Reshaping a nanobody interface with Rpo5

The starting design is a nanobody (VHH) that lays all three CDR loops and part of its framework against DNA-directed RNA polymerase subunit Rpo5 from Thermococcus kodakarensis. Every structure and effect described here is a computed prediction, with no experiment to confirm it.

Target sequence: MAAKKEFNIFDHVLVPEHRILSEEEKEELLKKYRIRISQLPQIKASDPAVVALGAKPGDVIEIKRKSPTAGYYYYYRLVVED

Starting binder sequence: QVQLVESGGGMVQPGGSLRLSCAASGFTFLLYGMHWVRRAPGKGPEWVSTIGVFEGGTSYADSVEGRFTISRDNAKNTLYLQMNSLKPEDTALYYCAKDTDDTYDYGGLYWGQGTQVTVSS

Residues are numbered sequentially along each chain, not by an antibody scheme. In CDR1, binder L30, L31 and Y32 cover target I35, Q39, L40 and P41. In CDR2, binder V53 lies along the target strand at Y74 to Y76, and binder F54 nestles among target L29, Y33, I35 and Y76. CDR3 is more polar: its D99 forms a salt bridge with target R65, its D101 and T103 hydrogen-bond to target R77, and its Y104 bonds to target D47 and the backbone of A49.

The G107->E mutant, set against the starting design, is predicted to be an equivalent binder. The CDR3 glycine only grazes target F7, N8 and F10, and the glutamate finds no lasting partner. The pose shifts, but the added charge seems to have little to work with, and the change is not kept.

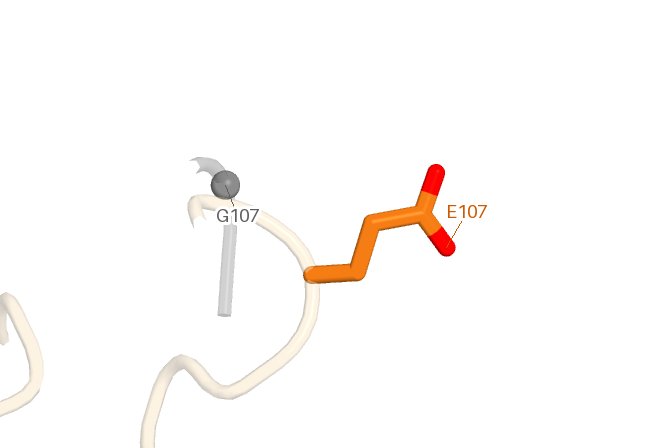
G107->E, with the old binder laid onto the new pose, the old side chain gray and the new one orange; target residues, blue in close-ups, are too distant to appear here. The close-ups each come from a single predicted structure, whose polar contacts are dashed; the text counts only contacts that most of the models share.

With F54->W and Y106->S together, predicted binding goes down. Beforehand, binder F54 occupies its hydrophobic patch, while Y106 in CDR3 rests on target V13 and bonds through its backbone to target N8. The mutant cannot be placed reliably. Tryptophan may crowd the patch, or serine may give up useful surface, but the two effects cannot be separated. Both changes are dropped.

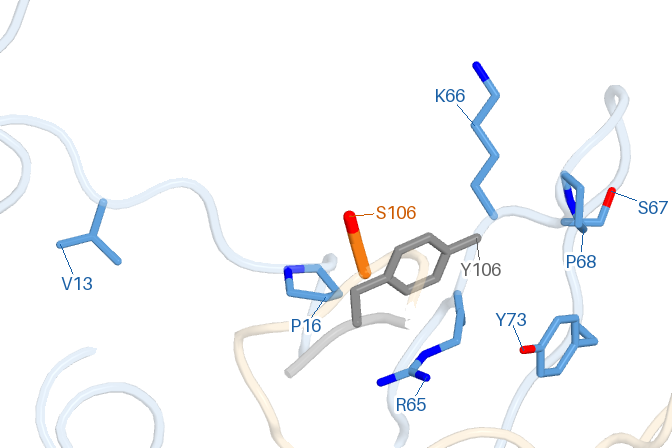
Y106->S, with target V13, P16, R65, K66, P68 and Y73.

Introduced into the starting design, L30->M and E55->D are neutral for modelled binding. In CDR1, methionine keeps the leucine's contact with target I35 and also reaches Y33. Neither acid at CDR2 position 55 has a steady partner. The longer reach brings no evident net benefit, so the starting design stays.

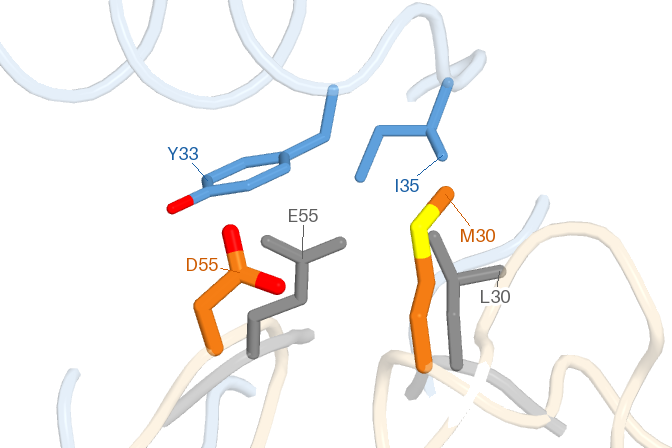
L30->M and E55->D, with target Y33 and I35.

The mutant carrying L31->N, T103->S and G107->D is predicted to be a weaker binder than the starting design. Binder L31 originally lies against target Q39, L40 and P41, binder T103 bonds to target R77, and binder G107 hardly meets the target. No dependable pose emerges afterward. A polar amide may suit the leucine's largely nonpolar site poorly, but no single change can be blamed, and none is retained.

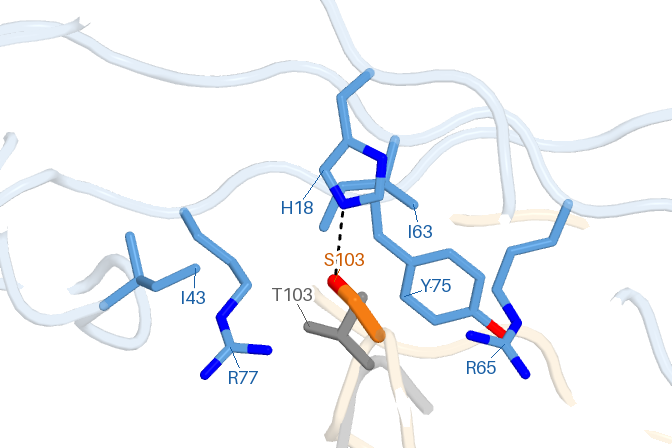
T103->S, with target H18, I43, I63, R65, Y75 and R77.

With G57->P, computed binding goes up. The CDR2 glycine has no regular contact, whereas the proline ring sits against target Y73. Binder S59 also gains a backbone hydrogen bond to target T69. Proline pairs well with aromatic rings and restricts the backbone, so both packing and a firmer loop may contribute. This mutant becomes the best design so far.

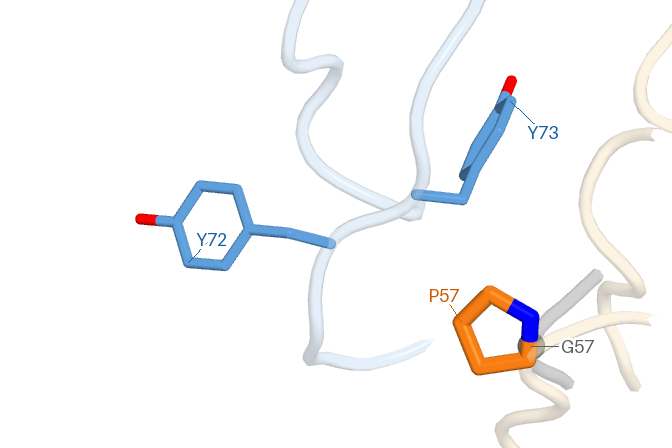
G57->P, with target Y72 and Y73.

Introduced into this binder, Y32->L, F54->D and Y106->I are a large setback for predicted binding. Three aromatic rings disappear at once: the first from target P41 and Y75, the second from target L29, Y33 and Y76, and the third from target L14 and P16. The new placement is uncertain. Putting aspartate in a hydrophobic patch is a plausible cost, though it is not tested alone. The set is discarded.

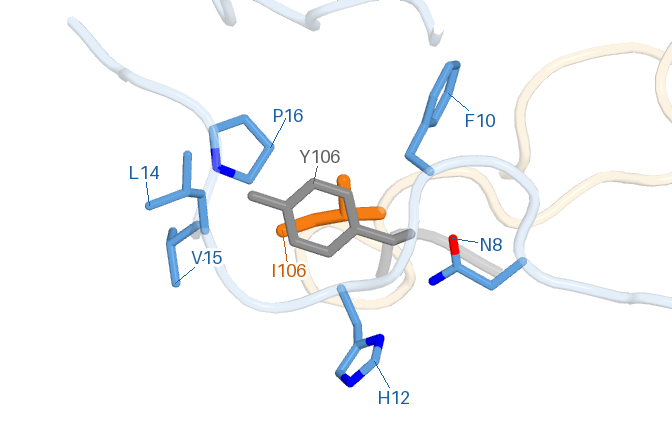
Y106->I, with the old binder laid onto the new pose, near target N8, F10, L14 and P16.

The V53->T and T103->S mutant, set against the best design so far, is predicted to be a slightly stronger binder. Threonine keeps valine's contact with target Y75, gives up Y76 and adds a hydrogen bond to the backbone of Y74. Serine preserves the bond to target R77 with a smaller side chain. The modest gain belongs to the pair, and both changes are carried forward.

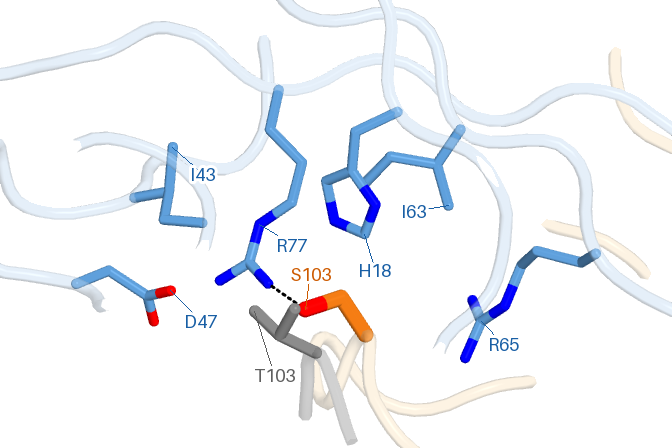
T103->S, with target H18, I43, D47, I63, R65 and R77.

With E55->D and S103->P, expected binding falls. By this stage binder E55 hydrogen-bonds to target Y33, which the shorter aspartate only brushes. Proline has no hydroxyl to continue serine's bond to target R77, and the pose moves. Either lost bond could matter, and neither change is kept.

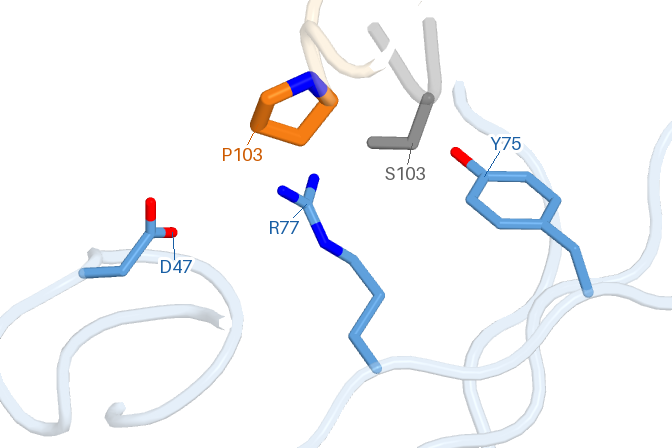
S103->P, with the old binder laid onto the new pose, beside target D47, Y75 and R77.

Made on its own, the reversal T53->V is neutral for predicted binding. Valine still touches target Y75 but cannot bond to the backbone of Y74. That bond therefore seems to be worth little, perhaps because a hydroxyl must give up water to form it. The binder keeps T53.

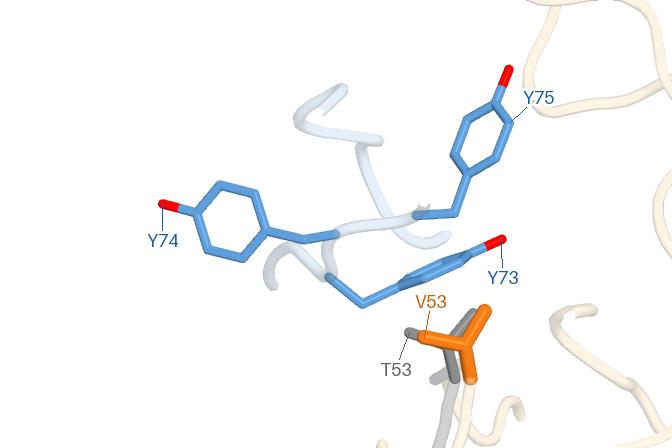
T53->V, with target Y73, Y74 and Y75.

The Y106->Q mutant, as modelled, is probably a weaker binder than the best design so far. The tyrosine now lies on target K66 and P68 and bonds to the K66 backbone, while glutamine holds no steady contact. A new salt bridge from binder D105 to target R65 apparently fails to make up for the losses. The tyrosine stays.

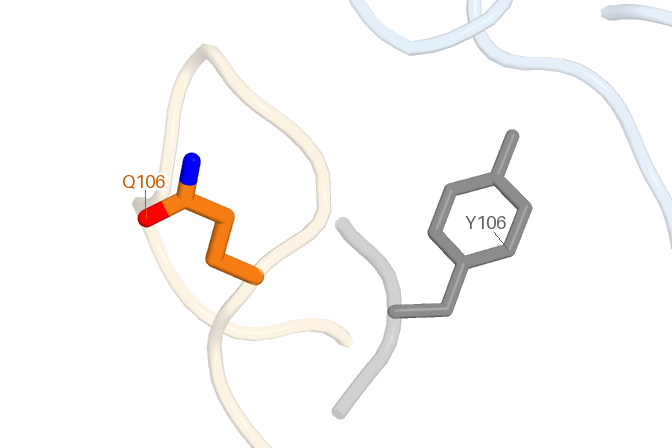
Y106->Q, with the old binder laid onto the new pose and no target residue near enough to draw.

With L31->V, predicted binding rises. Leucine contacts target Q39 and L40, whereas valine settles on target P41, and binder F54 regains its contact with target I35. A shorter side chain that remains hydrophobic may let CDR1 and CDR2 seat more comfortably. The change joins the best design so far.

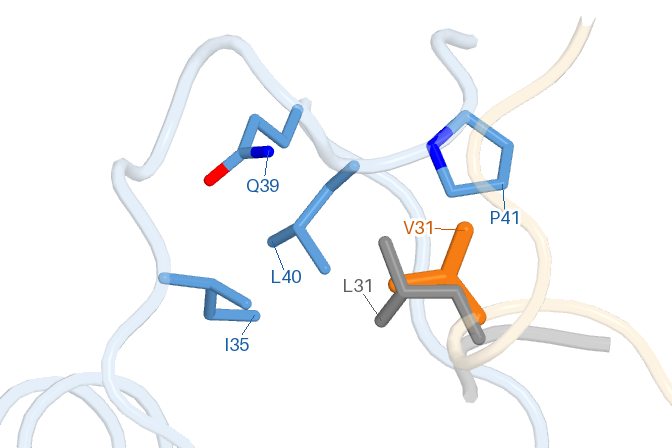
L31->V, with target I35, Q39, L40 and P41.

Introduced together, Y32->W, T53->P and S103->I are an improvement for computed binding. Tryptophan covers target P41 and Y75, as tyrosine did. Proline trades the bond to the target backbone for contact along Y73, Y74 and Y75. Isoleucine exchanges hydrogen bonds to target D47 and R77 for packing against I63 and R77, whose long side chain offers nonpolar surface. The pose shifts, and binder G33 and D99 both gain hydrogen bonds to target Y75. A closer fit around this strand may explain the gain, although no change can claim it alone. All three are carried forward.

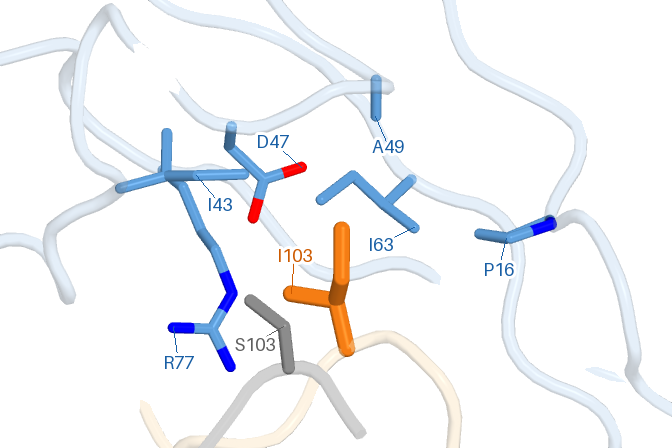
S103->I, with target P16, I43, D47, A49, I63 and R77.

The L109->E mutant, set against that design, is probably a weaker binder in the prediction. The CDR3 leucine only skims target K4, K5 and F7. Despite those lysines, the glutamate ends up near target E6, suggesting repulsion between like charges. The leucine is retained.

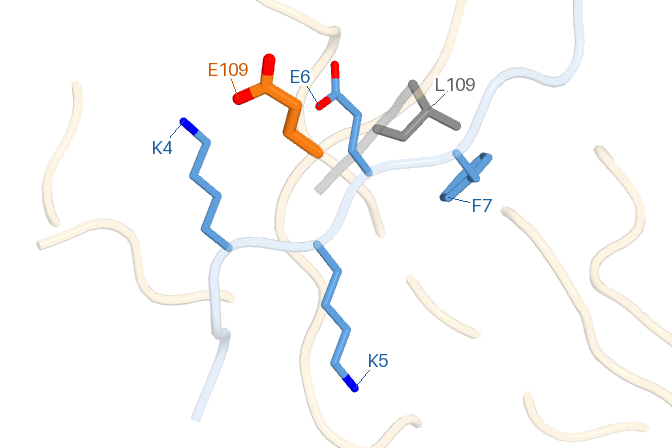
L109->E, with target K4, K5, E6 and F7.

With Y104->G, predicted binding drops sharply. Tyrosine presses against target D47 and hydrogen-bonds to both that residue and the A49 backbone, while glycine merely grazes target V13 and L14. Binder W32 and G33 also lose hold of target Y75. This suggests that the tyrosine anchors CDR3 and helps position the wider interface. The change is rejected.

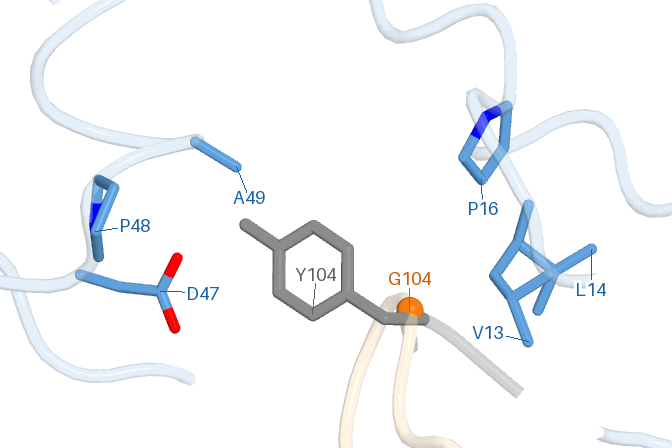
Y104->G, with target V13, L14, P16, D47, P48 and A49.

Introduced into the best design so far, V31->I is a large setback for modelled binding. Isoleucine keeps target P41 and adds L40, but binder L30 leaves target I35, and binder W32 and G33 part from target Y75. One extra carbon may be enough to lift CDR1 away, in keeping with valine's earlier advantage over leucine. Valine stays.

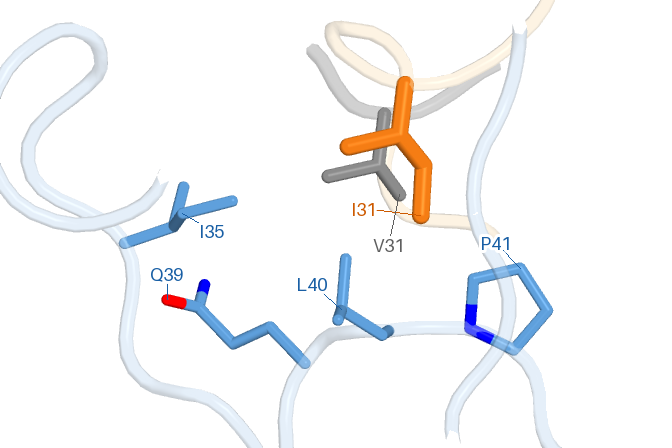
V31->I, with target I35, Q39, L40 and P41.

The best design overall carries L31->V, Y32->W, V53->P, G57->P and T103->I relative to the start. It is predicted to bind far better than the starting design, with moderate confidence in the modelled interface.

Final binder sequence: QVQLVESGGGMVQPGGSLRLSCAASGFTFLVWGMHWVRRAPGKGPEWVSTIGPFEGPTSYADSVEGRFTISRDNAKNTLYLQMNSLKPEDTALYYCAKDTDDIYDYGGLYWGQGTQVTVSS

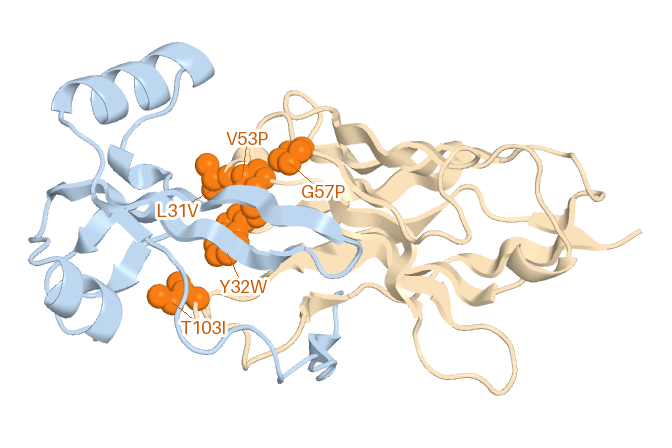
The whole final complex, with the target pale blue, the binder pale orange and the side chains that differ from the start as orange spheres.

The predictions favor a binder that fits closely around the target's tyrosine-rich strand, Y73 to Y76. Single changes give the clearest support to three binder residues: a compact valine at 31 against target P41, a proline at 57 against target Y73, and a tyrosine at 104 bonding to target D47 and A49. Binder W32, P53 and I103 are favored as a largely nonpolar group. Binder F54 in its hydrophobic patch and the salt bridge from binder D99 to target R65 are present at both start and finish, though neither is tested alone. Tyrosine is probably preferable at binder position 106, even without a steady contact in the final complex.

The predictions argue against side chains larger than valine at binder position 31, against stripping aromatic rings from the interface, and probably against an acid near target E6. They also suggest that an added contact is worth little in itself, and can be costly if it displaces its neighbors.